# Nanobody side chains at a mixed polar and hydrophobic site on a RES domain protein

The site on this RES domain-containing protein poses a mixed chemical problem. Its loops and helices place methionine, leucine and phenylalanine side chains among polar amides and backbone groups, so a nanobody must cover hydrophobic surface without stranding hydrogen-bond partners. All structures and binding outcomes described here are computed, and none comes from measurement.

Target sequence: MIRAIRITKAKYANQAFTGQGGLFVSGRWHRKMVPMVYCSSTCSLATLEVFVNLQEGAKKIKFVSFEVSMPDGLVIDIESITSLPKRWRNEPPEEGTKKIGSDWARSMGSAVLSVPSATVPSERNYLLNPMHLDFSKVTINKAVPFSFDSRLWK

Starting nanobody: EVQLVESGGGLVQPGGSLTLSCAASGFTSGEPLDAWYRQAPGKKRELVAGISYEGETGYMDSVKGRFTISRDNAKNSVYLQMNSLRAEDTAVYYCARPDRDIERNRYRYHWGQGTLVTVSS

Computed backbone of the complex, before any changes:
Amino acid sequence: MIRAIRITKAKYANQAFTGQGGLFVSGRWHRKMVPMVYCSSTCSLATLEVFVNLQEGAKKIKFVSFEVSMPDGLVIDIESITSLPKRWRNEPPEEGTKKIGSDWARSMGSAVLSVPSATVPSERNYLLNPMHLDFSKVTINKAVPFSFDSRLWK
Amino acid sequence: EVQLVESGGGLVQPGGSLTLSCAASGFTSGEPLDAWYRQAPGKKRELVAGISYEGETGYMDSVKGRFTISRDNAKNSVYLQMNSLRAEDTAVYYCARPDRDIERNRYRYHWGQGTLVTVSS
């Protein structure tokens, strides 16, 4: 069993695993119209991933975290299917990584893809394909309240 | 029990129109994303259109401007209006809606059985 953490705004808790955000907005590993759910290998990585994208006023937003458990057999490492583009960490995300993630999702090759974090490259993020038949084998625990440490706000 | 039932498929000439319907029942919670997918013979199933709980819509490039997704919450139904149909739109069309199995702490999309759309001269 592999564990992962997803942190999201509390108002979206009921939608956190639908991948619906991916239909309307692209991300590092998906184009628009590709449902995708992003999780991190640890709570600290998940915290950083959310925090680096926060805007002014986010201090008042309520968040929740989910613990996710997935069988090892559902996970493929991205390095086993492709080489990463040299600029895979660039901000804003470039087409190379969006294409790789979108092609993986559309191929239905696995329910989960393990990728390096652009924020902390020695650590892993997990991409979940909610449309994959095996996604039903992923366990999503009850949402719990989450707060950033107050010292992070400046 | 959770159920999705598609209807409205059929044979139509190029340039014609069809309205697909998807009636949903048995969904008890959540703010669903409703979607239409299609699968042509020998092709992978592809997302055609989606509509969020808040009503935001998205379309694949090849159907944008020709297809319109809509939802009637009172009837728990989702529609796909297809105009200016082309031969390449021939496919089995499926509706899909996410559901959470709270008792098993699991998540899955439910699919209808599909409705065939054939566009031929």
């Amino acid at each position: 069993m592999i564990r992962a953490i997803r942190i999201t705004k509390a108002k979206y808790a009921n939608q956190a695993f639908t991948g619906q955000g991916g239909l309307f907005v692209s991300g590092r590993w998906h184009r628009k119209m590709v449902p995708m759910v992003y999780c991190s290998s640890t709570c600290s990585l998940a915290t950083l991933e959310v925090f680096v994208n926060l805007q002014e006023g986010a201090k008042k937003i309520k968040f929740v975290s989910f613990e996710v458990s997935m069988p090892d057999g559902l996970v493929i490492d991205i390095e086993s299917i492709t080489s990463l583009p040299k600029r895979w960490r660039n901000e804003p995300p470039e087409e190379g990584t969006k294409k790789i993630g979108s092609d993986w999702a559309r191929s239905m090759g696995s329910a989960v893809l393990s990728v390096p974090s652009a924020t902390v490259p020695s650590e892993r993020n997990y991409l979940l394909n909610p449309m994959h038949l095996d996604f039903s084998k992923v366990t999503i625990n009850k949402a719990v309240p989450f707060s950033f440490d107050s010292r992070l706000w400046k | 029990e959770v159920q999705l039932v598609e209807s409205g498929g059929g044979l139509v000439q190029p340039g014609g129109s069809l309205t697909l319907s998807c009636a949903a029942s048995g969904f008890t919670s959540g703010e669903p994303l409703d979607a239409w997918y299609r699968q042509a013979p020998g092709k992978k199933r592809e997302l055609v259109a989606g509509i969020s709980y808040e009503g935001e819509t998205g379309y694949m490039d090849s159907v944008k401007g020709r297809f319109t997704i809509s939802r009637d919450n009172a009837k728990n139904s989702v529609y796909l209006q297809m105009n200016s149909l082309r031969a390449e739109d021939t496919a089995v069309y499926y509706c899909a809606r996410p559901d959470r199995d709270i008792e098993r702490n699991r998540y899955r999309y439910h699919w209808g059985q599909g409705t065939l759309v054939t566009v031929s001269s």

Residues are numbered sequentially along each chain, not by an antibody scheme. Each round compares one mutation with the reference, the best design so far, which is initially the starting nanobody.

## Round 1: Y109G

The CDR3 mutation Y109G is predicted to bind far worse. In the reference, Y109 hydrogen-bonds to the backbone of target T18 and rests against target P130 and M131. The glycine variant cannot be placed reliably on the target, possibly because it loses these contacts and loosens the loop.

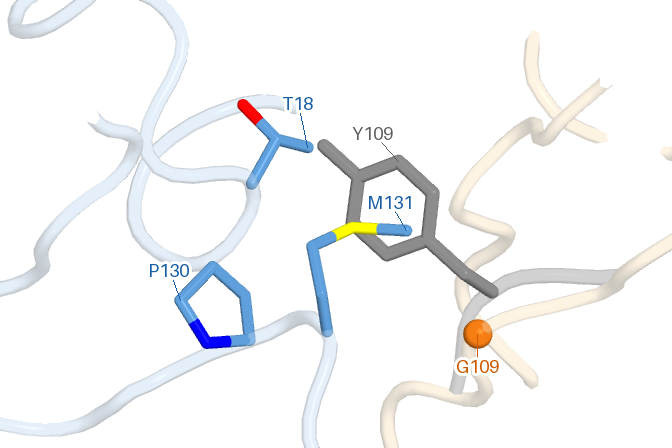
Y109G beside target T18, P130 and M131, with the old side chain in gray, the new residue in orange and target residues in blue. The close-ups each come from a single predicted structure, whose polar contacts are dashed; the text follows the consensus of the predictions, so the two can differ.

## Round 2: G58Y

G58Y, in CDR2, underperforms by a wide margin in silico. G58 only grazes target F24 and M33, and tyrosine here yields no dependable model of the complex. The ring may lack room, or the nanobody backbone may need glycine. The reference is unchanged.

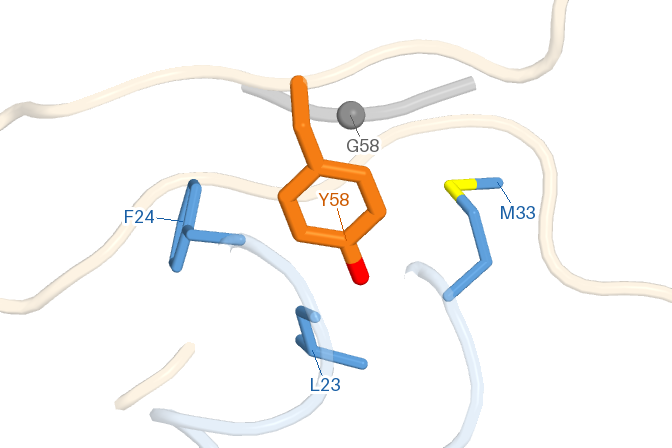
G58Y with target L23, F24 and M33.

## Round 3: Y59G

Y59G comes out behind in the prediction and is dropped. This CDR2 position makes only marginal contact with target M33 in either form. Elsewhere, binder K44 gains a hydrogen bond to the backbone of target S107, and binder R106 meets target K137. These contacts do not explain the decline, though the ring may support the nanobody's own structure.

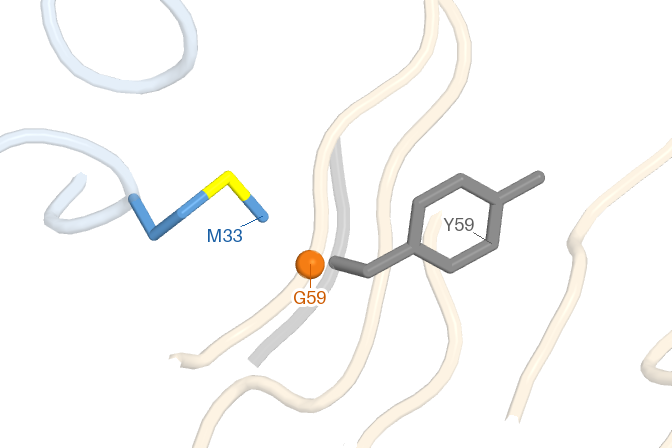
Y59G near target M33.

## Round 4: P98V

P98V is predicted to bind better and becomes the reference. Both residues sit against target T18 from the base of CDR3. Binder E31 gains contact with target N14, binder L33 reaches T18, and binder E54 hydrogen-bonds to target Q15, while binder Y109 loses its bond to the T18 backbone. Valine plausibly preserves a compact nonpolar contact while lifting proline's backbone constraint, letting the loops settle differently.

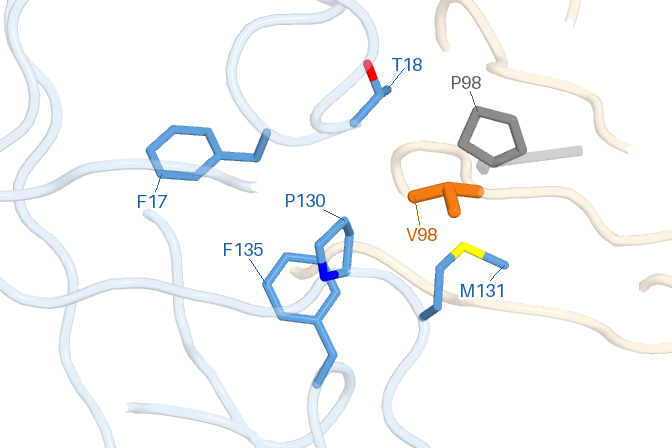
P98V with target F17, T18, P130, M131 and F135.

## Round 5: R100Y

In silico, R100Y underperforms the reference. In CDR3, R100 lies at the fringe of target A13, N14 and K142, whereas tyrosine brushes only N14. Binder E31 gains a backbone hydrogen bond to target Q20, but binder L33 leaves target T18, and the backbone pairing of binder N105 with target I140 disappears. The cost therefore seems indirect, and arginine stays.

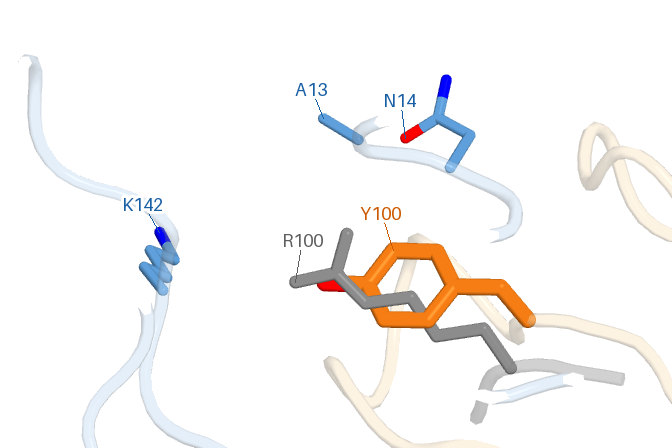
R100Y beside target A13, N14 and K142.

## Round 6: Y59F

Y59F leaves predicted binding about the same and is not adopted. Phenylalanine, like tyrosine, scarcely reaches target M33. Together with Y59G, this suggests that the ring is useful and its hydroxyl dispensable.

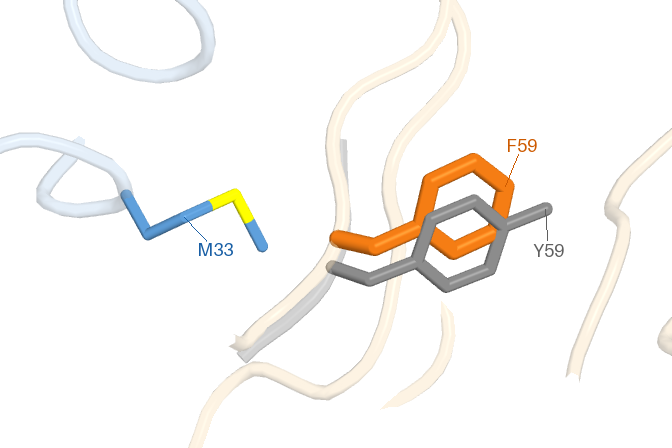
Y59F near target M33.

## Round 7: V98Q

With V98Q, the design falls far behind in the prediction. Valine packs against target T18, while the glutamine variant has no reliably modelled binding mode. A longer, polar side chain probably fits poorly near hydrophobic target F17, P130, M131 and F135. Valine is retained.

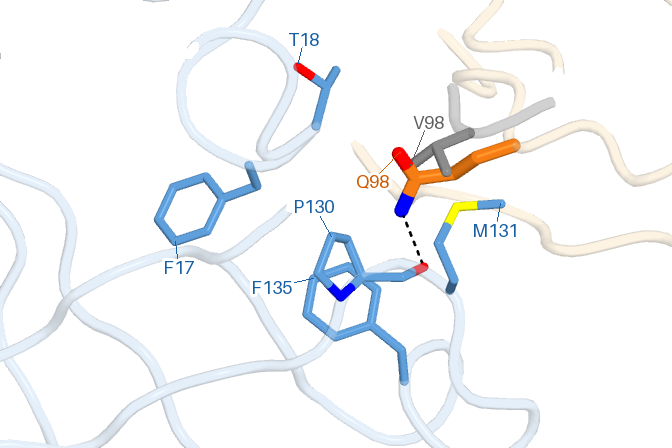
V98Q with target F17, T18, P130, M131 and F135.

## Round 8: E56F

The CDR2 mutation E56F comes out about level in the prediction, so the reference stands. Both side chains lie against target F24, but binder S52 loses its own contact with that ring. Any benefit from pairing two aromatic groups may be offset by this loss.

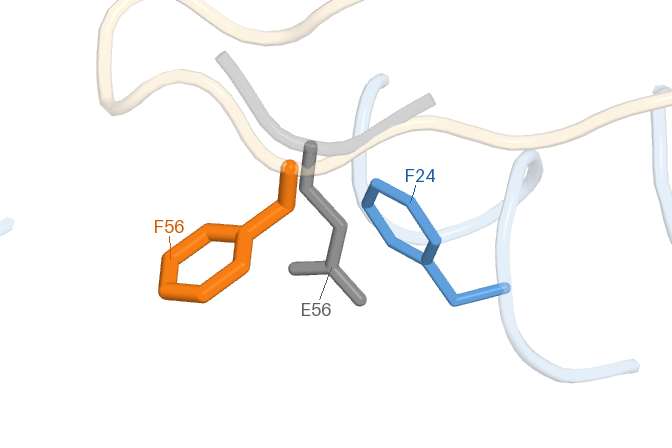
E56F beside target F24.

## Round 9: R106E

R106E performs much like the reference in silico and is not carried forward. Arginine hydrogen-bonds from CDR3 to the backbone of target S136, whereas glutamate holds no persistent contact. Binder N105 trades its backbone pairing with target I140 for another hydrogen bond to that backbone, and binder E31 gains one to target Q20. Binder L33 loses target T18, and binder Y107 loses its bond to the backbone of target N14. Tolerance of a charge reversal suggests that this position contributes little.

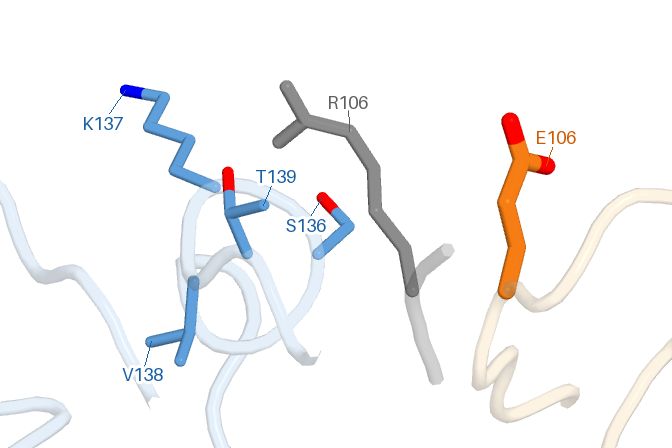
R106E with target S136, K137, V138 and T139.

## Round 10: E56R

E56R outperforms in silico, making P98V+E56R the reference. Arginine keeps the contact with target F24, and binder Y109 gains a hydrogen bond to the backbone of target L133. A cation–π interaction is a reasonable explanation, since an aromatic face attracts a guanidinium group more than a carboxylate. It would also fit the lack of gain from uncharged phenylalanine.

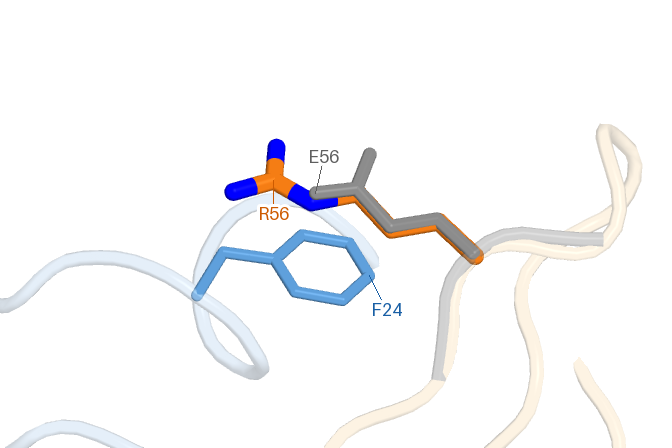
E56R beside target F24.

## Round 11: L33W

L33W, in CDR1, is predicted to bind worse. Tryptophan retains leucine's contacts with target T18, Q20, L23 and P35 and adds a hydrogen bond to the T18 backbone. Binder N105 also gains a bond to the backbone of target I140. However, bonds from binder E54 to target Q15 and from binder Y107 to the backbone of target A16 are lost. The bulky indole may displace neighbouring loops, and leucine is kept.

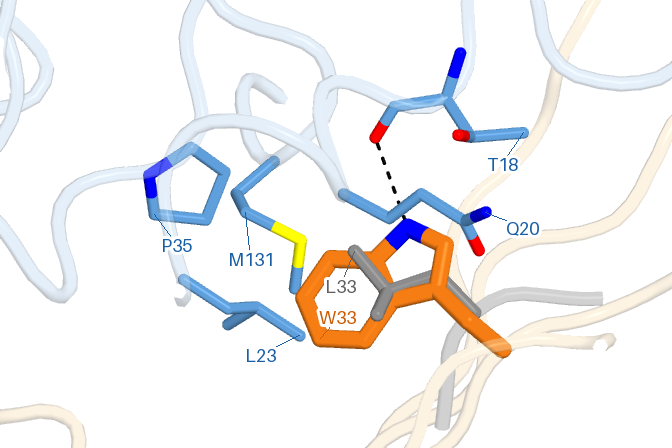
L33W among target T18, Q20, L23, P35 and M131.

## Round 12: R56I

The prediction puts R56I behind the reference, so arginine remains. Isoleucine still touches target F24, but binder Y53 and E54 lose their hydrogen bonds to target Q20. A new bond from binder E31 to target Q15 and packing of binder Y109 against target M131 apparently do not compensate. Hydrophobic contact with F24 again seems insufficient to match arginine.

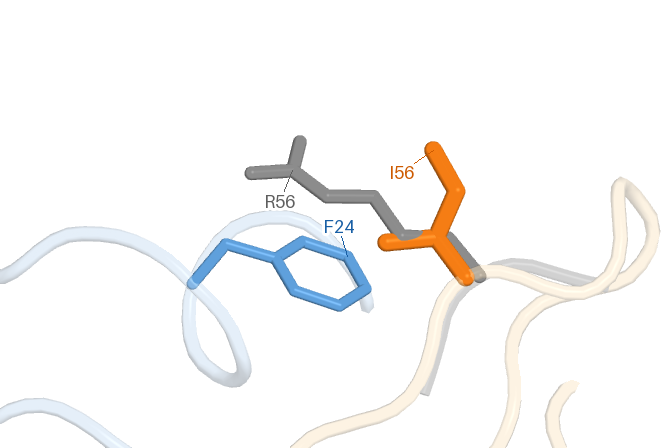
R56I beside target F24.

## Round 13: E54M

E54M is predicted to bind about as well as the reference and is set aside. This CDR2 position exchanges hydrogen bonds to target Q15 and Q20 for packing against target Y12. Binder E31 and Y53 pick up contacts with Q15, while Y53 loses its backbone bond to Q20 and binder L33 leaves target P35. Gains and losses appear to balance.

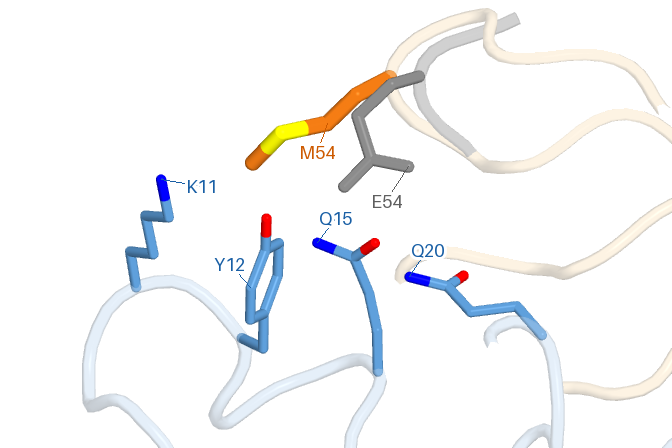
E54M with target K11, Y12, Q15 and Q20.

## Round 14: Y109S

Y109S comes out far ahead in the prediction and joins the reference. Tyrosine lies against target H132 and L133 and bonds to the L133 backbone. Serine instead hydrogen-bonds to the backbones of target M131 and H132 and packs against M131. Binder W111 gains contact with target M108 and a bond to the M131 backbone, while binder Y53 meets target Q15 as binder E54 loses its bond there.

The small side chain probably lets this end of CDR3 draw closer to the target loop. Glycine, tested in the starting background, is smaller still but has no hydroxyl, suggesting that size alone is not enough.

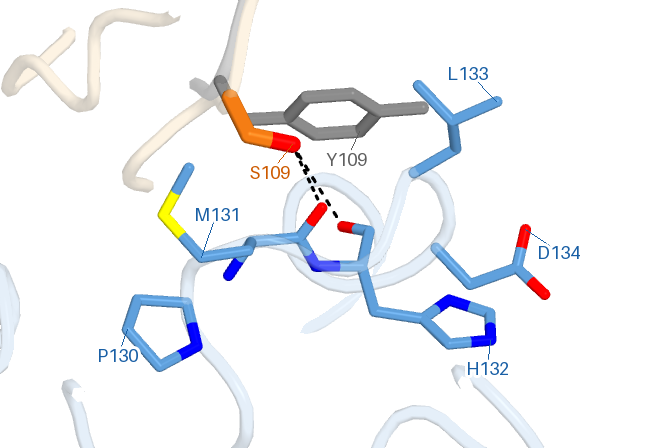
Y109S with target P130, M131, H132, L133 and D134.

## Round 15: S52N

S52N makes little difference in silico and is not retained. Both residues contact target Q20 and F24 from CDR2. Asparagine adds a hydrogen bond to Q20, but binder Y53 and E54 lose theirs, with Y53 bonding to target Q15 instead. The polar network appears rearranged without net benefit.

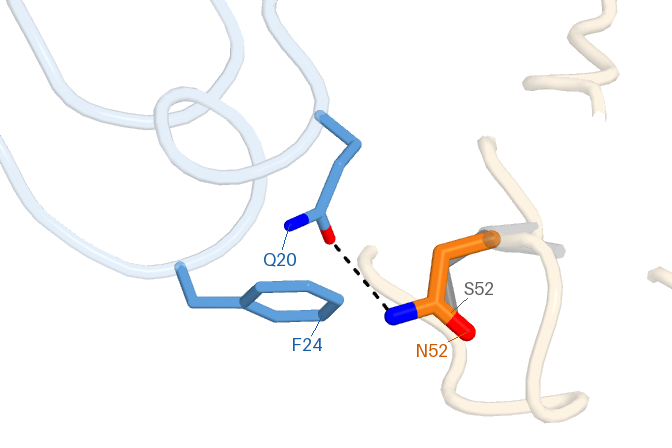
S52N beside target Q20 and F24.

## P98V+E56R+Y109S and what the site favors

The best design overall is P98V+E56R+Y109S, which is predicted to bind far better than the starting nanobody and has a confidently modelled interface.

Final nanobody: EVQLVESGGGLVQPGGSLTLSCAASGFTSGEPLDAWYRQAPGKKRELVAGISYEGRTGYMDSVKGRFTISRDNAKNSVYLQMNSLRAEDTAVYYCARVDRDIERNRYRSHWGQGTLVTVSS

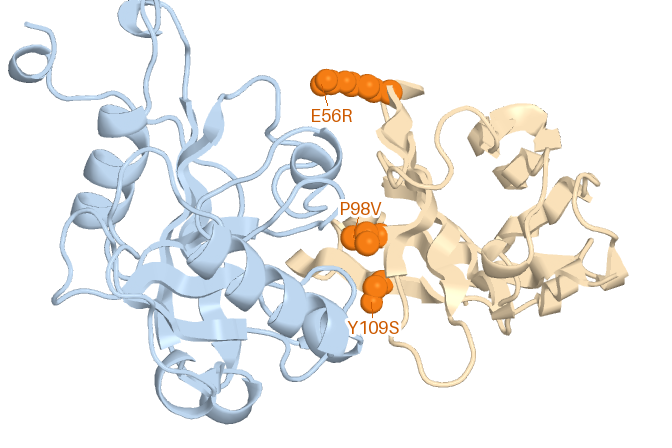
The final complex, with the target in pale blue, the binder in pale orange and the side chains of P98V+E56R+Y109S as orange spheres.

The predictions favor a CDR3 that combines close packing with hydrogen bonds to the target backbone. Binder position 98 suits a compact nonpolar residue against target T18, P130 and M131, and position 109 a small hydroxyl-bearing one beside target M131 and H132. Binder Y107 covers target F17, T18, F135 and I140, binder N105 pairs with the I140 backbone, and framework Y37 and W111 contact target M131, although none of these four is varied.

Elsewhere on the binder, the predictions favor arginine at 56 against target F24, leucine at 33, glycine at 58, an aromatic ring at 59 and arginine over tyrosine at 100. Positions 52, 54 and 106 tolerate the alternatives tried. The modelled outcomes argue against large aromatic groups at 33 or 58, a long polar side chain at 98, and glycine at 59 or 109.